# A nanobody against a Streptomyces monooxygenase

A tryptophan on one of the target's helices meets side chains from two different nanobody loops. Around it lie hydrophobic patches, charged helical residues and a strand's backbone. The target is an antibiotic biosynthesis monooxygenase family protein from Streptomyces.

Target sequence: MPMDSQPVNAPDSSVTFINIFEIAAEHVDAFVTQWEQRAALLSTKPGFLDSQLHRARSSQSRFQLVNVSHWESQEAWEAATADTEFQERTRAAREAPQTPITSSPGLYDVAAEFSA

Starting nanobody: QVQLVETGGGLVQTGGSLRLSCKASGRTDGILSMGWFRQAPGKERDFVAKIRWSSGGTTYADSVKGRFTISRDNASNMVYLLMNNLKPEDTAVYYCAARLLVTEDGYFWLLVDYWGQGTQVTVSS

All structures and outcomes here come from computation, and none has been measured in an experiment. Numbering runs sequentially along each chain rather than by an antibody scheme. Mutations are always in the binder, and each trial is built on, and compared with, the best design so far.

## The tip of CDR3

What happens when the long CDR3 loop takes D105G/Y107E/F108M/L110S? Computed binding holds about level, so the starting design stays. The binder's Tyr107 lies against the target's Phe21, Phe31, Arg38, Gln98 and Ile101. Glutamate keeps Phe31 and Ile101 and forms a salt bridge with Arg38. Met108, like the phenylalanine, rests on the target's Thr90 and Arg94, while Gly105 gives up a salt bridge to Arg94 and Ser110 loses only glancing contacts. The pose shifts, and gains and losses may cancel.

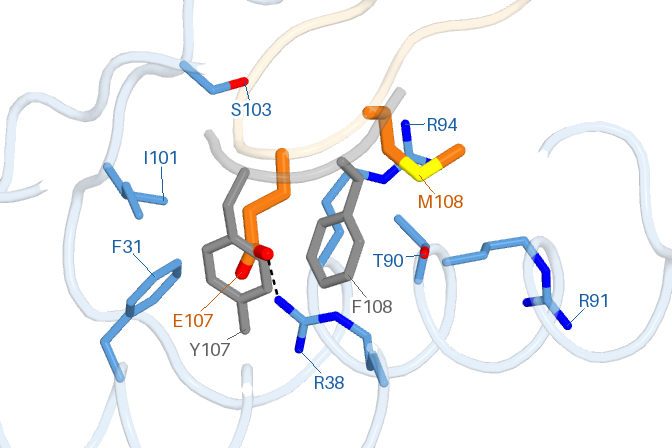
Y107E and F108M near target Phe31, Arg38, Thr90 and Arg94, with old side chains gray, new ones orange and target residues blue. Dashes in these pictures mark polar contacts in a single prediction; the text goes by what most predictions agree on, which may be fewer bonds.

## Around the target's Trp77 and Glu78

How does the design take L32G/T103V/E104D? These mutations are expected to hurt, and the complex can no longer be modelled with confidence. Originally the binder's Leu32 covers target Trp77, Thr103 touches target Pro105, and Glu104 pairs with target Arg94. Glycine removes a side chain and aspartate shortens a charge's reach, so either could contribute.

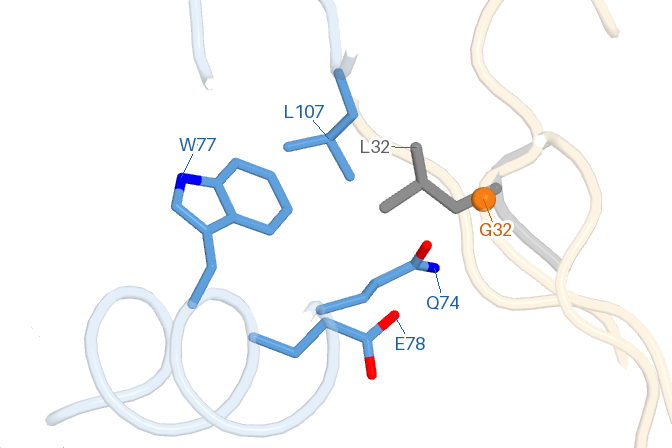
L32G beside target Gln74, Trp77 and Glu78.

And L32H/T59K? Computed binding goes down, with no reliable pose. Histidine puts a polar ring where leucine meets the target's Trp77, while the binder's Thr59 only brushes target Asn9. Both trials at position 32 suggest that leucine suits it, though neither tests it alone.

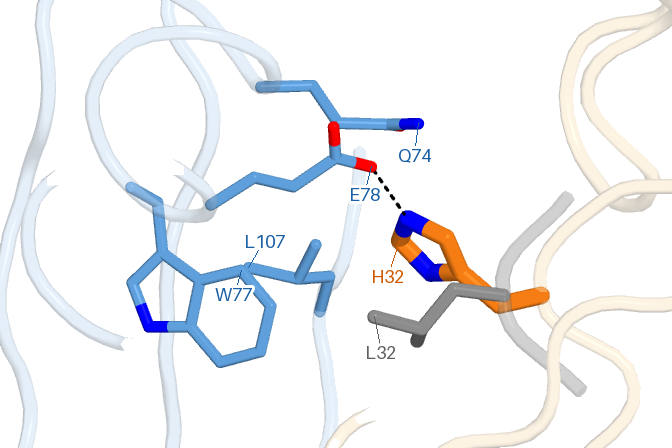
L32H with target Gln74, Trp77 and Glu78.

What does R99S do on its own? It is expected to reduce affinity, and the binder's placement becomes uncertain. The binder's Arg99 lies against the target's Met3 and forms salt bridges with Asp4 and Glu78. Serine has neither the length nor the charge for this, which probably explains the loss.

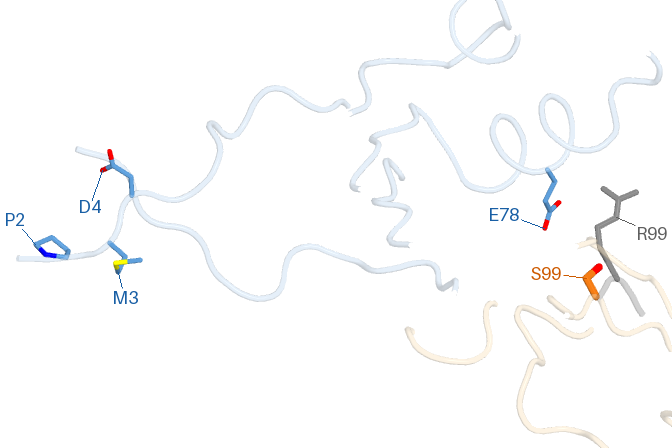
R99S near target Met3, Asp4 and Glu78.

## CDR3 between strand and helices

What follows from L32W/M34F/A98L/G106Y? Computed binding falls steeply, leaving no trustworthy pose. All these mutations add bulk. The binder's Gly106 hydrogen-bonds through its backbone to Ser103 on a target strand, a close approach that tyrosine may obstruct. Crowding is also plausible where Leu32 meets target Trp77, or at Met34 and Ala98, which only graze target Met3.

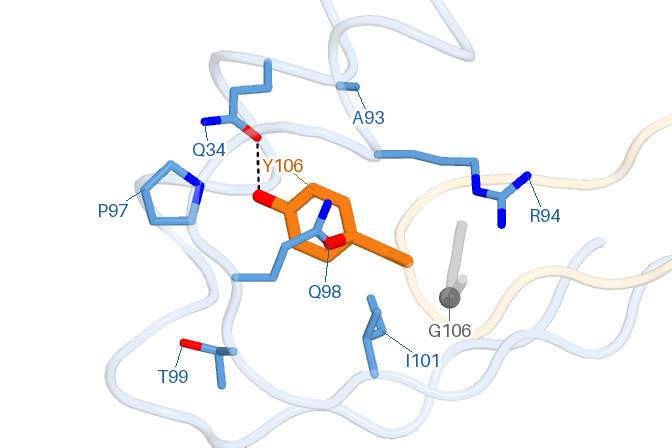
G106Y among target Ala93, Arg94, Gln98 and Ile101.

Where does D105E/W109M/L110H/D113F lead? It is expected to hurt, and no dependable arrangement emerges. The binder's Trp109 spans the target's Phe17, Trp77, Thr81, Phe86 and Pro105, and flexible methionine may fill that space less well than a ring. Asp105, with its salt bridge to target Arg94, changes too, as do the marginal Leu110 and Asp113, so the cause stays open.

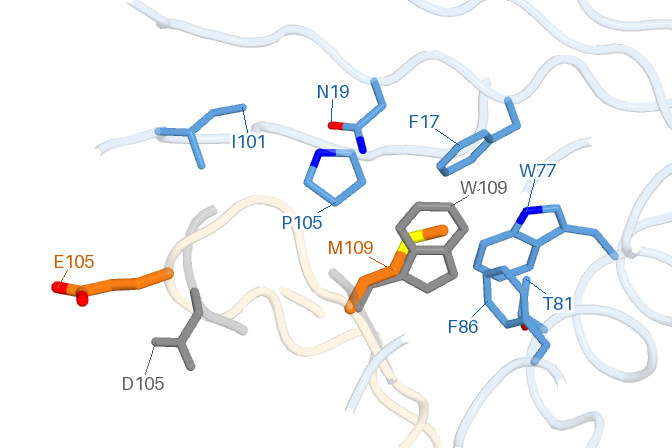
W109M and D105E, with target Phe17, Trp77, Phe86, Ile101 and Pro105.

How about K50E/F108D/L111R? Affinity is expected to drop sharply, and the pose is unresolved. The binder's Lys50 pairs with target Glu75, which glutamate would likely repel. Charges also replace Phe108, against the target's Thr90, Ala93 and Arg94, and Leu111, against its Trp77, Glu78 and Thr81. Each could cost a well-matched contact.

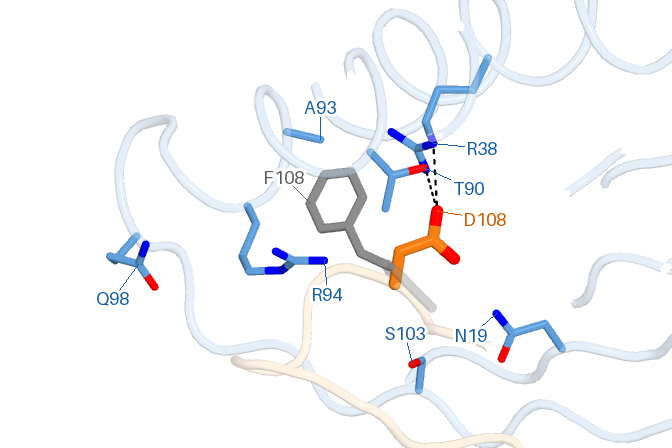
F108D near target Arg38, Thr90, Ala93 and Arg94.

## CDR2 and CDR3 along the helices

What comes of R52Y in CDR2? Computed binding goes up, and this becomes the best design so far. The binder's Arg52 touches target Gln74 and forms a salt bridge with Glu75. Tyrosine keeps the Gln74 contact without the bridge. Elsewhere, binder Lys50 leaves target Met3 and binder Phe108 leaves target Arg94. The mutation clearly earns the credit, but the contacts do not say why.

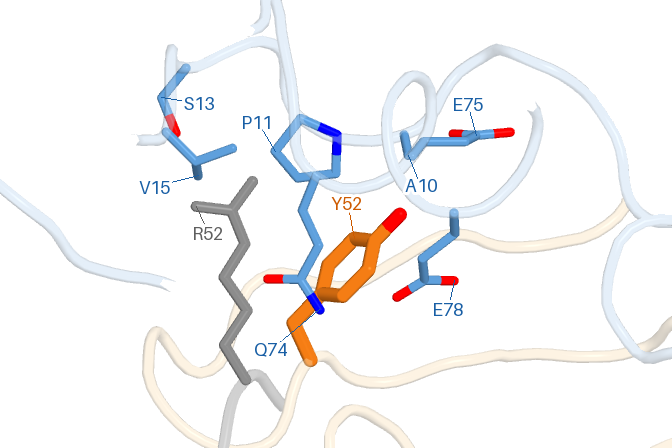
R52Y beside target Ser13, Gln74 and Glu75.

With that tyrosine in place, what does Y52K/L101Y/Y107D/F108I do? It is expected to make little difference and is not kept. The binder's Lys52 gains salt bridges to the target's Asp12 and Glu75. Tyr101 trades leucine's contact with target Trp77 for a hydrogen bond to the Pro105 backbone. Asp107 bonds to target Asn19 and keeps Phe31 but loses Ile101, and Ile108 still meets target Thr90. More polar contacts need not add up to a better prediction.

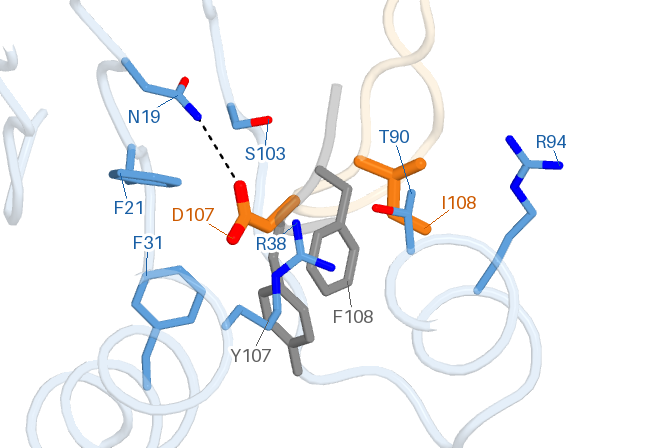
Y107D and F108I among target Asn19, Phe21, Phe31, Thr90 and Arg94.

What about Y52R/R99V/Y107Q? Computed binding goes down. The restored Arg52 pairs with the target's Asp12 and Glu75, but Val99 loses the salt bridge to target Glu78, and Gln107 holds only target Ile101, letting go of Phe31 and Gln34. Earlier single mutations already disfavor both restoring Arg52 and replacing Arg99, so the glutamine's share is unclear.

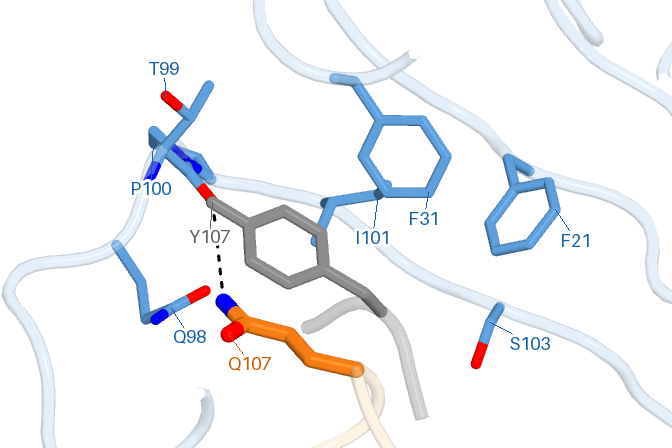
Y107Q near target Phe21, Phe31 and Ile101.

## The base of CDR3

How does G35D/R99Y/D105I fare? It is expected to reduce affinity. Tyr99 hardly reaches target Glu78, the arginine's partner. The pose moves and the binder's Lys50 pairs with Glu78 instead, apparently without making up the loss. Binder position 35 stays clear of the target, and 105 still just skims target Ile101.

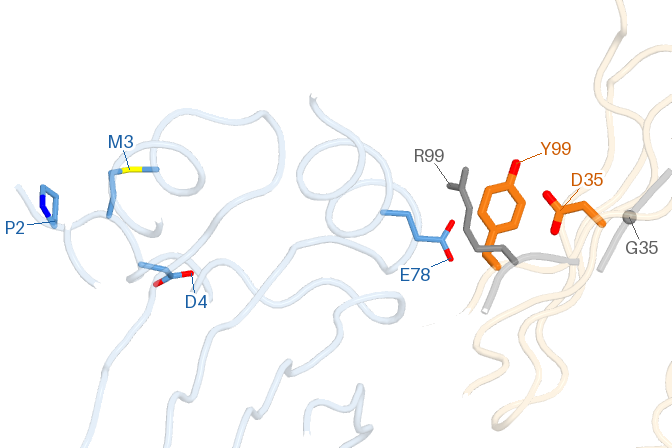
R99Y and G35D near target Met3, Asp4 and Glu78.

What is the effect of R99K/L111N/D113T? Computed binding declines, and the pose shifts. Lys99 still touches target Glu78 but forms no salt bridge, despite its charge. Asn111 exchanges leucine's packing on the target's Trp77, Glu78 and Thr81 for hydrogen bonds to Thr81 and the Glu78 backbone. Binder position 113 makes no lasting contact either way. Arginine's reach, leucine's nonpolar surface or both may be missed.

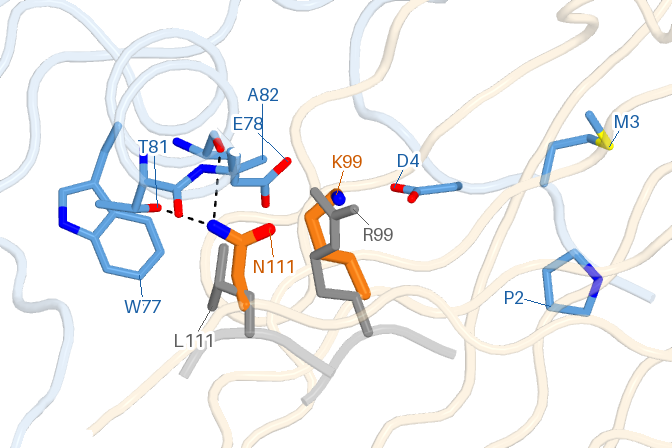
L111N and R99K with target Asp4, Trp77, Glu78 and Thr81.

## From the target's strands to its N-terminus

What do G106P/D113Q bring? They are expected to hurt. The backbone hydrogen bond from binder Gly106 to target Ser103 disappears, and proline makes only faint contact there. Proline has no amide hydrogen and restricts the backbone, making it the likelier cause, since neither residue at binder position 113 holds the target here.

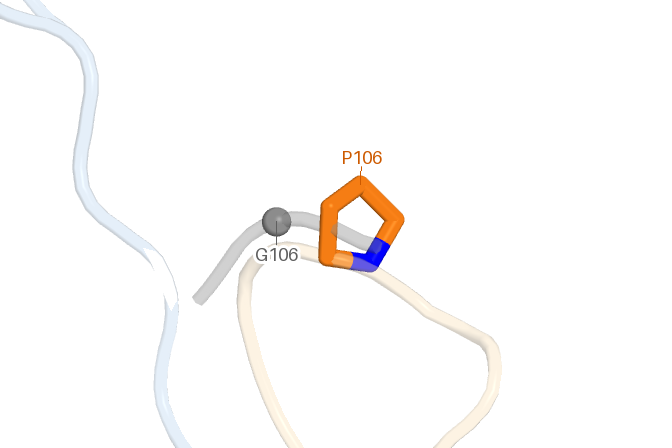
G106P, with the old binder laid onto the new pose and no target residue near enough to draw.

And S55N/W109Y? This pair is expected to enhance affinity and is carried forward. The binder's Tyr109 keeps the target's Phe17, Thr81 and Pro105, but loses tryptophan's contacts with Leu42, Trp77 and Phe86 and its hydrogen bond to Thr81. Asn55 comes lightly against the target's Ser13 and Asp109. Meanwhile, binder Tyr107 gains target Phe21 and binder Phe108 regains target Arg94. A smaller ring may let the loop settle better, although neither mutation is tested alone.

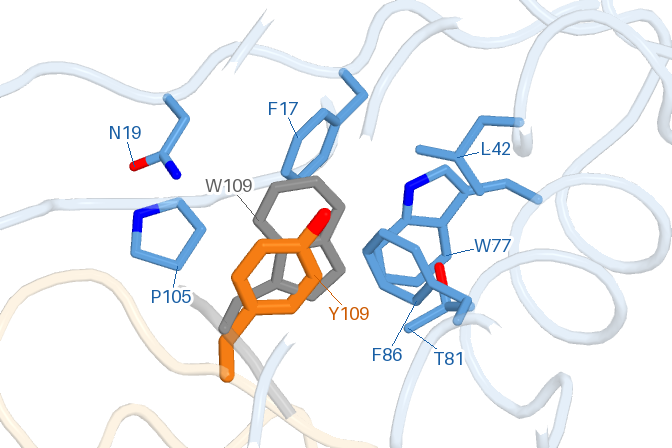
W109Y among target Phe17, Trp77, Thr81, Phe86 and Pro105.

What happens with R99A/D113Q? Computed binding goes far down. In the best design so far, the binder's Arg99 bridges to the target's Asp4 and Glu78, and both it and Asp113 touch target Met3. Alanine scarcely meets Glu78, and glutamine loses Met3. The binder repositions, making new CDR1 contacts but pulling Leu111 off target Trp77. This fits the picture of Arg99 as an anchor.

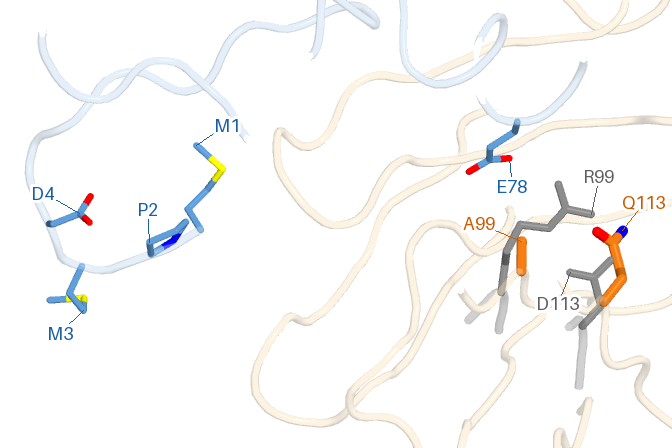
R99A and D113Q near target Met3, Asp4 and Glu78.

## CDR3 against Phe31, Arg91 and Pro105 of the target

What does G35Q/S54G/Y107I/F108Y yield? It is expected to help, and it becomes the best design so far. The binder's Ile107 keeps tyrosine's contacts with the target's Phe21, Phe31, Arg38, Ala93 and Ile101. Tyr108 still lies on target Thr90 and Arg94 and adds hydrogen bonds to Gln87 and Arg91, while binder Tyr109 gains target Phe86. Gln35 only grazes target Met3, and Gly54 drops a slight contact. The new hydroxyl at 108 is a plausible source of the gain, though an unproven one.

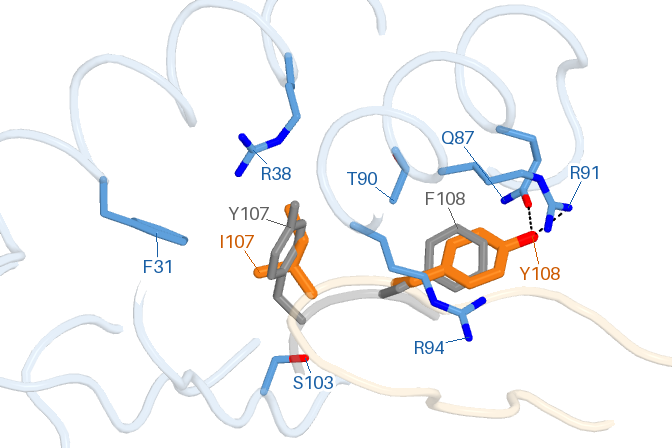
Y107I and F108Y with target Phe31, Arg38, Gln87, Thr90, Arg91 and Arg94.

What of L101E alone? It is expected to hurt badly, and no credible pose remains. The binder's Leu101 sits against the target's Trp77 and Pro105. Glutamate would bring a charge to these largely nonpolar rings, probably shedding water without finding a partner. The uncharged tyrosine tried here earlier was tolerated alongside other mutations.

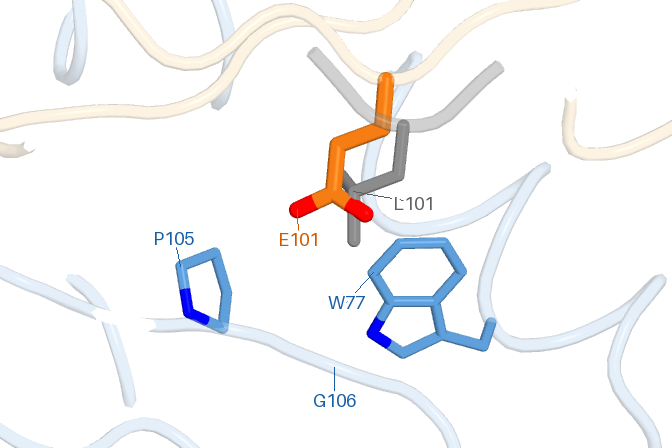
L101E beside target Trp77, Pro105 and Gly106.

## CDR2 and the target's N-terminal loop

How does the design respond to G57K/D105G/V112K? Computed binding rises, and these mutations are kept. Where glycine made no steady contact, the binder's Lys57 forms a salt bridge with target Asp12 and a hydrogen bond with Ser13. Position 105 remains marginal and 112 stays off the target. Binder Glu104 also gains a backbone hydrogen bond to target Arg94, and Ile107 reaches target Thr90. Lys57 offers the most direct explanation, though Gly105 could help by loosening the loop.

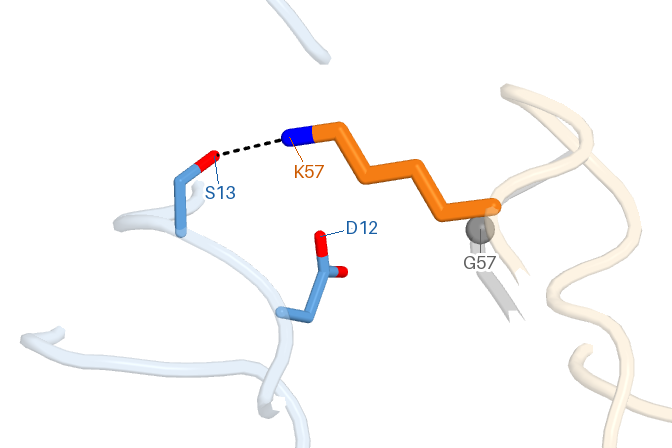
G57K with target Asp12 and Ser13.

## What the target wants

The best design overall carries G35Q/R52Y/S54G/S55N/G57K/D105G/Y107I/F108Y/W109Y/V112K. Its interface is modelled with confidence, and its predicted binding is far better than the start's.

Final nanobody: QVQLVETGGGLVQTGGSLRLSCKASGRTDGILSMQWFRQAPGKERDFVAKIYWGNGKTTYADSVKGRFTISRDNASNMVYLLMNNLKPEDTAVYYCAARLLVTEGGIYYLLKDYWGQGTQVTVSS

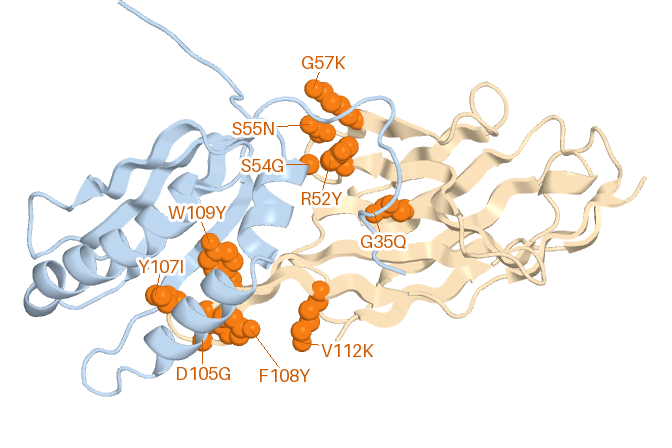
The final complex, with the target pale blue, the binder pale orange and side chains that differ from the start as orange spheres.

The predictions favor an interface carried by CDR3. Single mutations support arginine at binder position 99, facing target Glu78, and an uncharged, hydrophobic residue such as leucine at 101, against target Trp77 and Pro105. Grouped mutations suggest keeping leucines at 32 and 111 and glycine at 106, whose backbone pairs with target Ser103. They also favor isoleucine at 107 for the patch around target Phe31, tyrosine at 108 to pack and hydrogen-bond near target Arg91, and tyrosine at 109 against target Phe17 and Phe86.

In CDR2, the predictions prefer tyrosine to arginine at 52, beside target Gln74, and the best design has lysines at 50 and 57 facing the target's Glu75 and Asp12. They advise against replacing Arg99, putting an acid at 101, placing bulk or proline at 106, or assuming that an extra salt bridge will improve binding.